# Side-chain replacements in a nanobody against YfcL

The target is YfcL, a small bacterial protein from the Alteromonadaceae; the sequence used here may be a single domain of it. The site is mostly helical, mixing aliphatic and aromatic side chains with several acidic ones.

Target sequence: MTEQQFIAYIEEIEQHFHQTVAEGSEQELFVSSYLNGHFDLMVSRALNLGIYSTEALDKAVRESLQQAFDNKELEPDDQQQVIRLWQRLNP

Starting nanobody (VHH): QLQLVESGGGLVQAGGSMRLSCAASRNIGGDLVGWHRQAPGKQRELVARIEKDATGYADSVKGRFTISRDNTKNTVYLQMNSLKVEDTAVYYCAAFDAGSSGSYWGQGTQVTVSS

Predicted starting complex, target first:
């Protein structure tokens, strides 16, 4: 896809993060902020490399999250919530 | 590591205004930052939060409190207007480091609203 199409896709996902800050519970804020940090880093890397692919972004986000989970950053229940949120935002 | 220091609390008359500051030891523009308060005998409650350009408020403070950020000073503010006696509490700044499980709290600043 074009760079402009890829950015539009990213902005749609960012709107969900924005809504969670405005209206989310404390647990929703925690899960959303955790995912947002990984998402932003992977988006920055994709743009710097000129890779405008939602499939490549999905793979990068999942790998970044898995590395963090392997380092025991989150309890298993929180890990599941982060993955479910990503699935909702990136079906 | 992140250190947070609250300031700006004190005594104010009902109907008055006060601004709290939360100074951070590093740039927190990407973090979720929240103001919490705890009144005597009550649970701590989240009253305002900011992440990037998004803000949210508890219903009890909507329209009266405004959270804002100055990234050049690594500082988050809580502007409190139309203060009520019920706003009397210790106010805490907390930051959640985006992309990790780390949370950081300041020591708190007392706000006392007199009638």
């Amino acid at each position: 896809m074009t760079e402009q199409q890829f950015i539009a896709y990213i902005e749609e996902i960012e709107q969900h993060f924005h809504q969670t800050v405005a209206e989310g519970s404390e647990q929703e804020l925690f899960v959303s902020s955790y995912l947002n940090g990984h998402f932003d880093l992977m988006v920055s890397r994709a743009l710097n490399l000129g890779i405008y692919s939602t499939e490549a972004l999905d793979k990068a986000v999942r790998e970044s999250l898995q590395q963090a989970f392997d380092n025991k950053e989150l309890e298993p229940d929180d890990q599941q919530q982060v993955i479910r949120l990503w699935q909702r935002l990136n079906p | 590591q992140l250190q947070l220091v609250e300031s700006g609390g004190g005594l104010v008359q009902a109907g008055g205004s006060m601004r709290l500051s939360c100074a951070a030891s590093r740039n927190i523009g990407g973090d979720l930052v929240g103001w919490h308060r705890q009144a005597p005998g009550k649970q701590r409650e989240l009253v305002a939060r900011i992440e990037k350009d998004a803000t949210g408020y508890a219903d009890s403070v909507k329209g009266r409190f405004t959270i804002s950020r100055d990234n050049t000073k690594n500082t988050v503010y809580l502007q409190m207007n139309s203060l009520k006696v019920e706003d009397t509490a210790v106010y805490y700044c907390a930051a959640f480091d985006a992309g990790s499980s780390g949370s950081y709290w300041g020591q708190g600043t007392q706000v006392t609203v007199s009638s």

All structures and outcomes here come from computational predictions of the interface, not from measurement. Residues are numbered sequentially along each chain, without an antibody scheme.

In the starting model, the nanobody's CDR2 spans much of the site: Arg49 hydrogen-bonds to the target's backbone, Glu51 to target Ser33, and Lys52 forms salt bridges with target Glu14 and Asp40. From CDR3, Phe96 lies against target Phe30, Ser33 and Tyr34. Each step alters the best design so far, the current lead, and is compared with it.

## Step 1: S100G

S100G, in CDR3, comes out far behind in the prediction. The serine only grazes target Tyr34 and Glu73, yet with glycine the nanobody cannot be placed reliably. Such light contacts hardly explain the loss; added loop flexibility may.

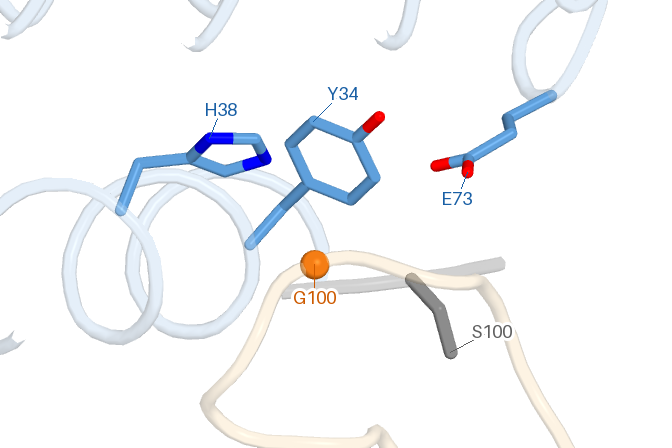
S100G near target Tyr34, His38 and Glu73, with the old side chain gray, the new one orange and target residues blue. In every panel, a dashed line is a polar contact in that particular model; the text counts only contacts that most of the models share.

## Step 2: G99L

The prediction puts G99L, also in CDR3, far ahead, and it becomes the current lead. Glycine offers a backbone hydrogen bond to target His38, whereas leucine lies across Gly37, His38 and Leu41. Target Gly37 has no side chain, which probably leaves room on the helix for leucine to bury nonpolar surface. Nearby, binder Ala98 gains contact with target Tyr34, while binder Ser101 loses its hydrogen bond to the backbone of target Glu73.

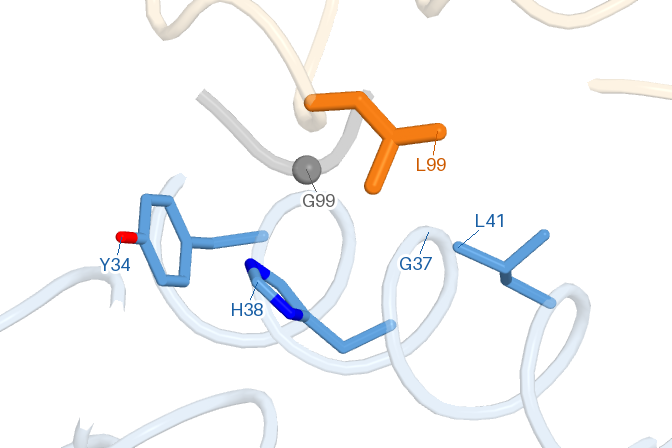
G99L with target Tyr34, Gly37, His38 and Leu41.

## Step 3: A98G

With A98G, the design falls far behind in the prediction. This CDR3 alanine rests against target Tyr34, and without its methyl group no dependable complex emerges. Glycine plausibly costs both packing and loop rigidity.

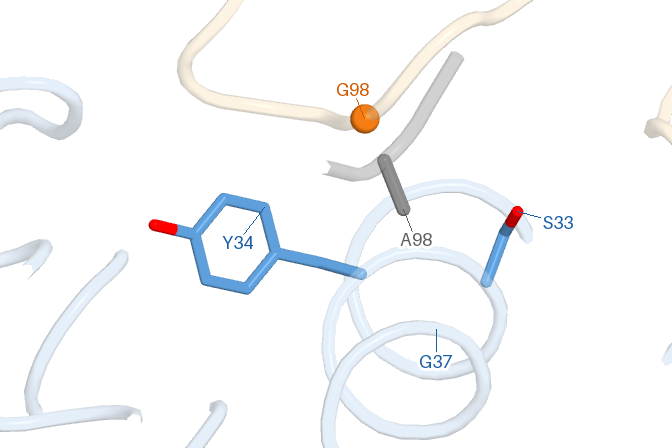
A98G laid onto the earlier design's pose, beside target Ser33, Tyr34 and Gly37.

## Step 4: R49K

R49K, in CDR2, ranks far behind the current lead. Arginine hydrogen-bonds to the backbone of target Val21, Ala22 and Gly24 and leans on Val21 and Leu29; lysine leaves the docking uncertain. The charge is retained, so the likely loss is the flat guanidinium group, which can reach several carbonyls at once.

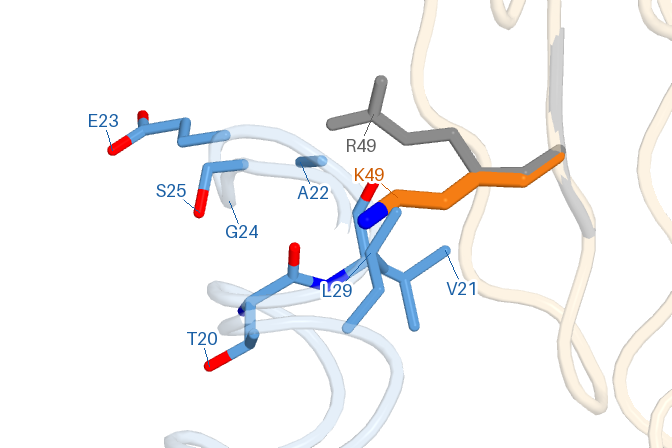
R49K superimposed on the earlier pose, with target Val21, Ala22, Gly24 and Leu29.

## Step 5: A98S

A98S comes out behind in the prediction. Serine still meets target Tyr34, and binder Glu51 picks up target Val21, but binder Leu99 loses touch with target Leu41. The hydroxyl may nudge the loop enough to unseat the neighbouring leucine.

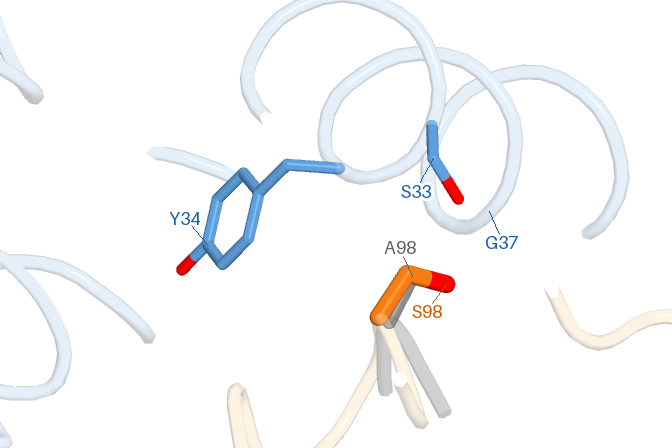
A98S beside target Ser33, Tyr34 and Gly37.

## Step 6: T55N

The CDR2 replacement T55N lands far behind in the prediction. Threonine makes only glancing contact with target Val21 and Ala22, but asparagine yields no trustworthy placement. The contacts do not account for this; threonine's branched side chain may help shape the loop.

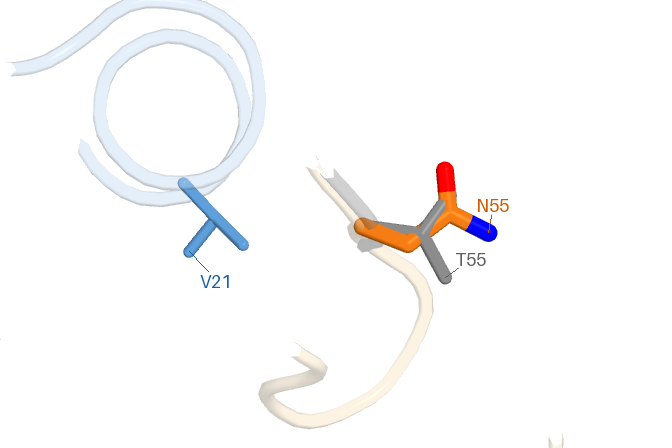
T55N laid onto the earlier pose, near target Val21.

## Step 7: A54F

A54F leaves the design far behind in the prediction. This CDR2 alanine sits against target His18 and Val21, and with phenylalanine the model finds no convincing arrangement. The ring is probably too bulky for so close an approach to the helix.

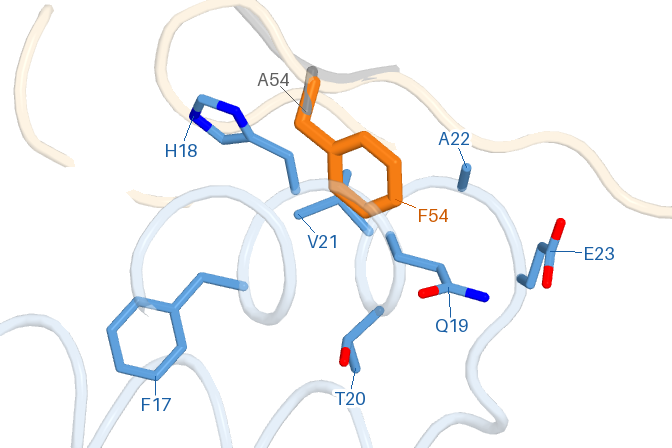
A54F superimposed on the earlier pose, with target residues Phe17 through Glu23.

## Step 8: S101A

S101A, in CDR3, comes out ahead in the prediction and is carried forward with G99L. In the G99L design, the serine touches target Glu73 and hydrogen-bonds to it, although the earlier backbone bond is gone. Alanine settles against target Tyr34 instead, and binder Glu51 gains contact with target Val21. A surface hydrogen bond competes with water, so a methyl against an aromatic ring may be worth more.

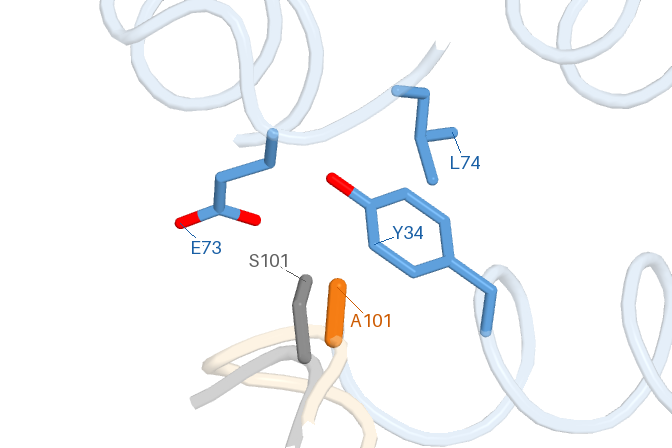
S101A with target Tyr34, Glu73 and Leu74.

## Step 9: A98G

Repeated with Ala101 in place, A98G again finishes far behind in the prediction. The methyl that meets target Tyr34 is removed, and the complex becomes uncertain. Binder Ala101 touches the same tyrosine but apparently cannot stand in for Ala98.

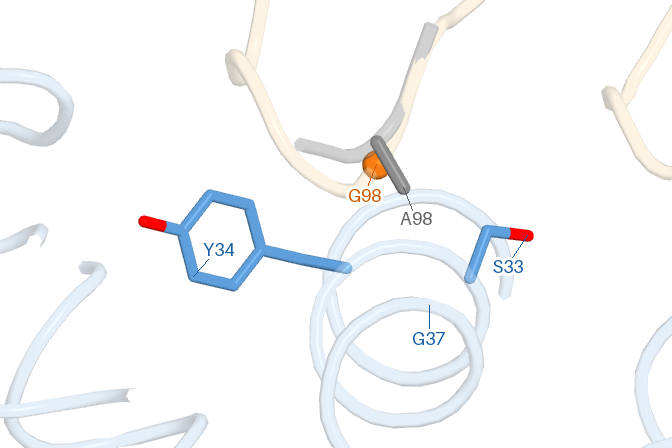
A98G near target Ser33, Tyr34 and Gly37.

## Step 10: L99R

The prediction places L99R far behind. Leucine's contacts with target Gly37, His38 and Leu41 disappear, and arginine merely brushes target Glu73. Although the target is acidic overall, this patch seems to prefer a nonpolar partner to a long, charged one.

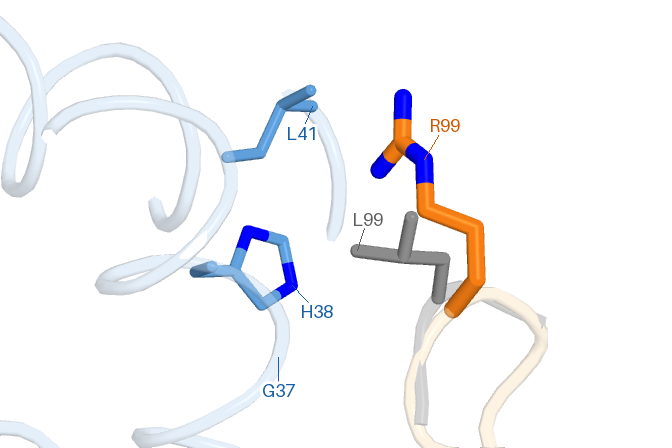
L99R with target Gly37, His38 and Leu41.

## Step 11: A54V

A54V trails the current lead by a wide margin. Alanine fits against target His18 and Val21, whereas valine gives no reliable docking. That even this modest enlargement fares so poorly supports the idea of a tight space.

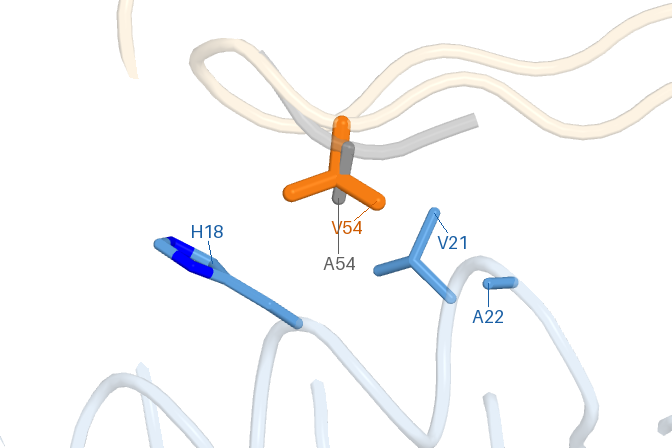
A54V beside target His18, Val21 and Ala22.

## Step 12: G56L

G56L, in CDR2, comes out far behind in the prediction. Glycine just skims target Val21 and Ala22, and with leucine the nanobody has no well-defined position. There may be no room for the side chain, or the loop may need glycine's backbone freedom.

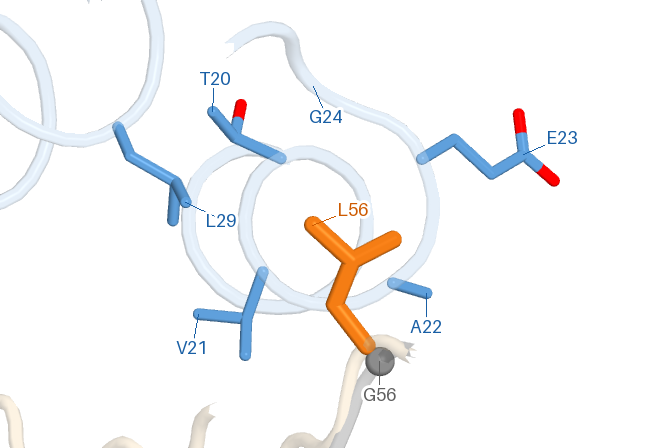
G56L laid onto the earlier pose, with target Thr20 through Gly24 and Leu29.

## Step 13: R49N

R49N drops the design far behind in the prediction. In the current lead, arginine bonds to the backbone of target Val21 and Gly24 and lies against Val21 and Leu29. Asparagine can donate hydrogen bonds too, but is probably too short to reach, and no credible complex results.

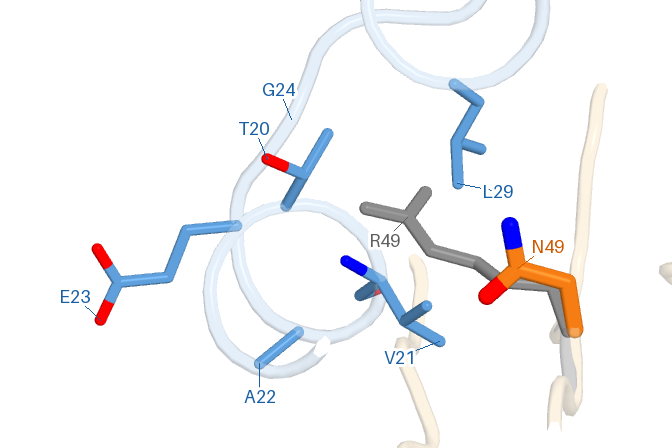
R49N superimposed on the earlier pose, near target Val21, Gly24 and Leu29.

## Step 14: R49K

On the current lead, R49K is once more far behind in the prediction. Without arginine's bonds to the backbone of target Val21 and Gly24, the placement is again doubtful. Adding S101A does not appear to relax the requirement here.

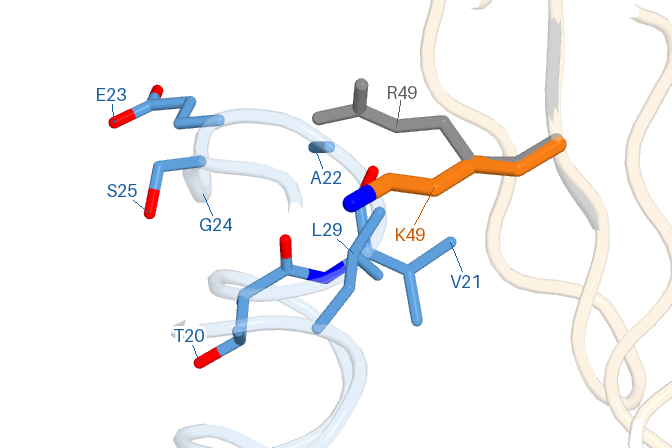
R49K laid onto the earlier pose, beside target Val21, Gly24, Ser25 and Leu29.

## Step 15: R49I

The prediction ranks R49I far behind as well. Isoleucine could in principle mimic arginine's nonpolar contact with target Val21 and Leu29, but its side chain cannot donate hydrogen bonds. The docking is unresolved, suggesting that hydrophobicity alone is insufficient.

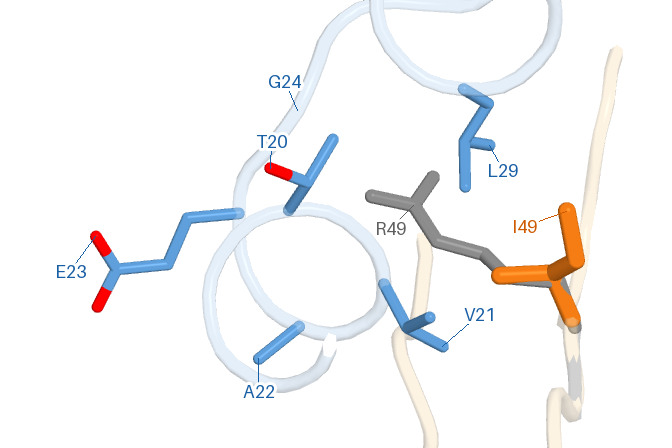
R49I superimposed on the earlier pose, with target Val21, Gly24 and Leu29.

## Step 16: L99P

L99P ends up far behind in the prediction. Proline keeps the contact with target Leu41 but gives up Gly37 and His38. Its ring has less reach than leucine and restricts the backbone, which may also distort CDR3.

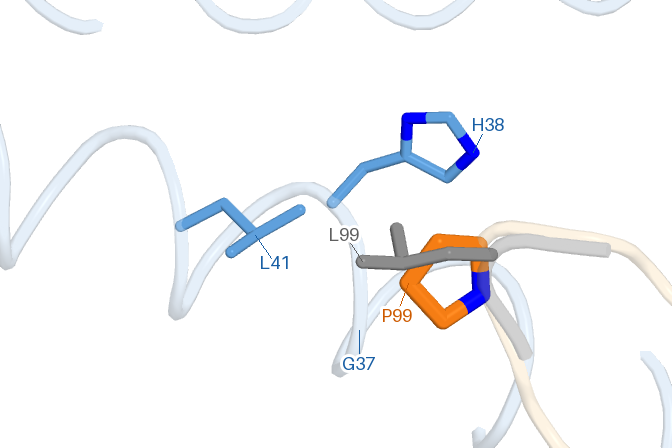
L99P near target Gly37, His38 and Leu41.

## Step 17: L99I

With L99I, the design comes out behind in the prediction. Isoleucine retains target Gly37 but loses His38 and Leu41. The isomers are similarly hydrophobic, so shape is the likely difference: leucine branches farther from the backbone and seems to cover this patch better.

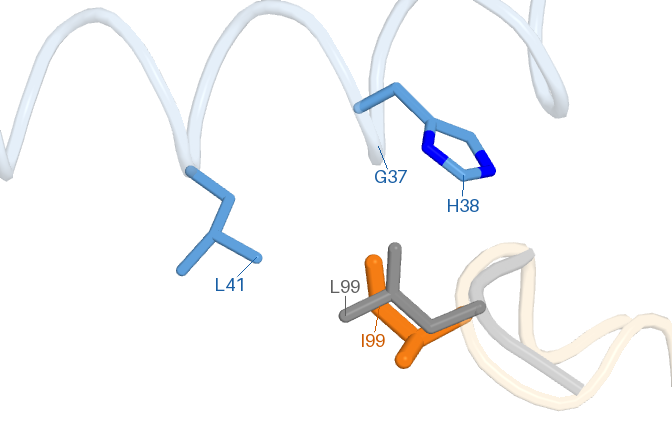
L99I beside target Gly37, His38 and Leu41.

## Step 18: G102K

G102K, in CDR3, moves ahead in the prediction and joins G99L and S101A in the current lead. Neither glycine nor lysine makes a persistent target contact, but binder Ala101 now touches target Glu73. The benefit may be indirect, through a steadier loop or added positive charge facing an acidic protein; the contacts cannot settle which.

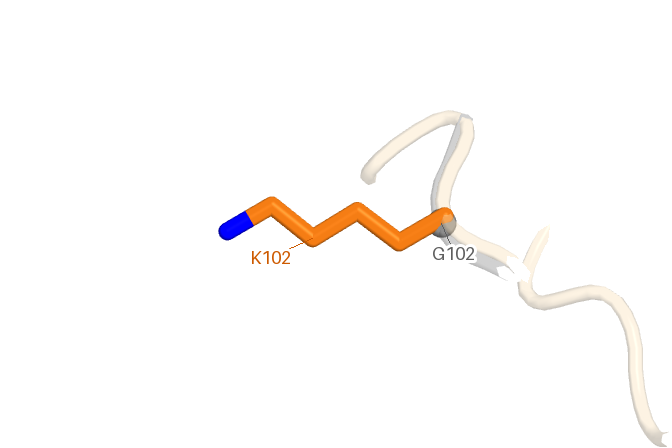
G102K, with no target residue close enough to be drawn.

## Step 19: R49I

Made alongside Lys102, R49I again comes out far behind in the prediction. Isoleucine cannot supply arginine's hydrogen bonds to the backbone of target Val21 and Gly24, and the model offers no secure placement. Positive charge elsewhere apparently does not compensate.

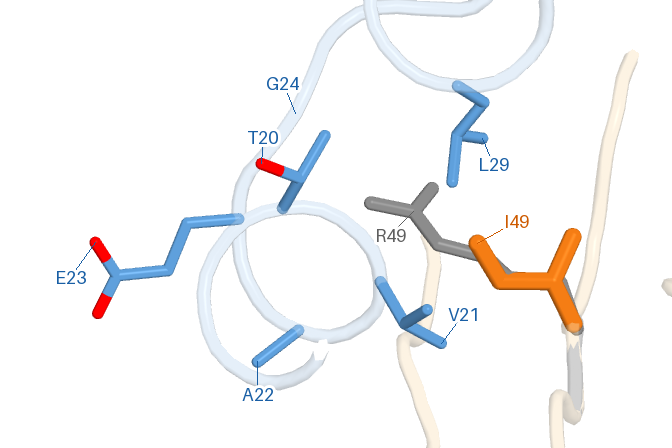
R49I laid onto the earlier pose, near target Val21, Gly24 and Leu29.

## The final design: G99L, S101A and G102K

The best design of the series carries G99L, S101A and G102K. It comes out far ahead of the start in the prediction, with a confidently modelled interface.

Final sequence: QLQLVESGGGLVQAGGSMRLSCAASRNIGGDLVGWHRQAPGKQRELVARIEKDATGYADSVKGRFTISRDNTKNTVYLQMNSLKVEDTAVYYCAAFDALSAKSYWGQGTQVTVSS

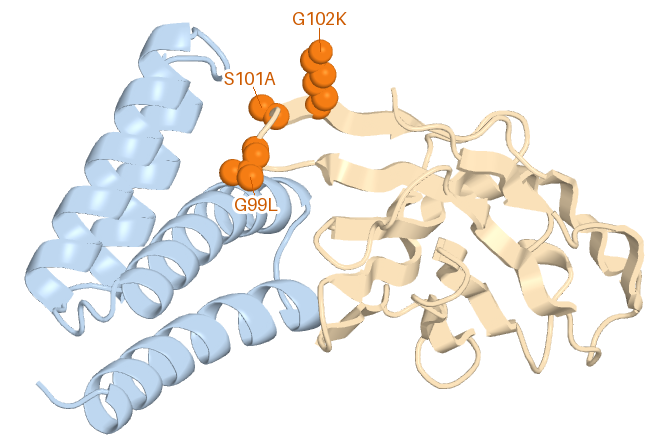
The whole final complex, with the target pale blue, the binder pale orange and the side chains that differ from the start as orange spheres.

## What this target wants from a binder

In CDR2, the predictions favor arginine at binder position 49, bonded to the target's backbone; lysine, asparagine and isoleucine all fall far short. They also favor a small alanine at 54, against target His18 and Val21, and keeping binder Thr55 and Gly56, though each of those two is compared with only one alternative.

In CDR3, they favor nonpolar side chains of the proper shape: leucine at 99 over target Gly37, His38 and Leu41, and alanines at 98 and 101 against target Tyr34. Lysine is preferred to glycine at 102, despite having no steady contact.

The rest of the modelled interface is never varied, so its preferences are untested. Binder Leu32 meets target Leu29 and Ser33, framework Leu46 meets target Glu26, and binder Phe96 lies on target Phe30, Ser33 and Tyr34. Binder Glu51 and Lys52 supply polar links to target Ser33, Asn36, Glu14 and Asp40.

The predictions argue against added bulk at binder positions 54 and 56, glycine at 98 or 100, and arginine or proline at 99, with smaller penalties for serine at 98 and isoleucine at 99.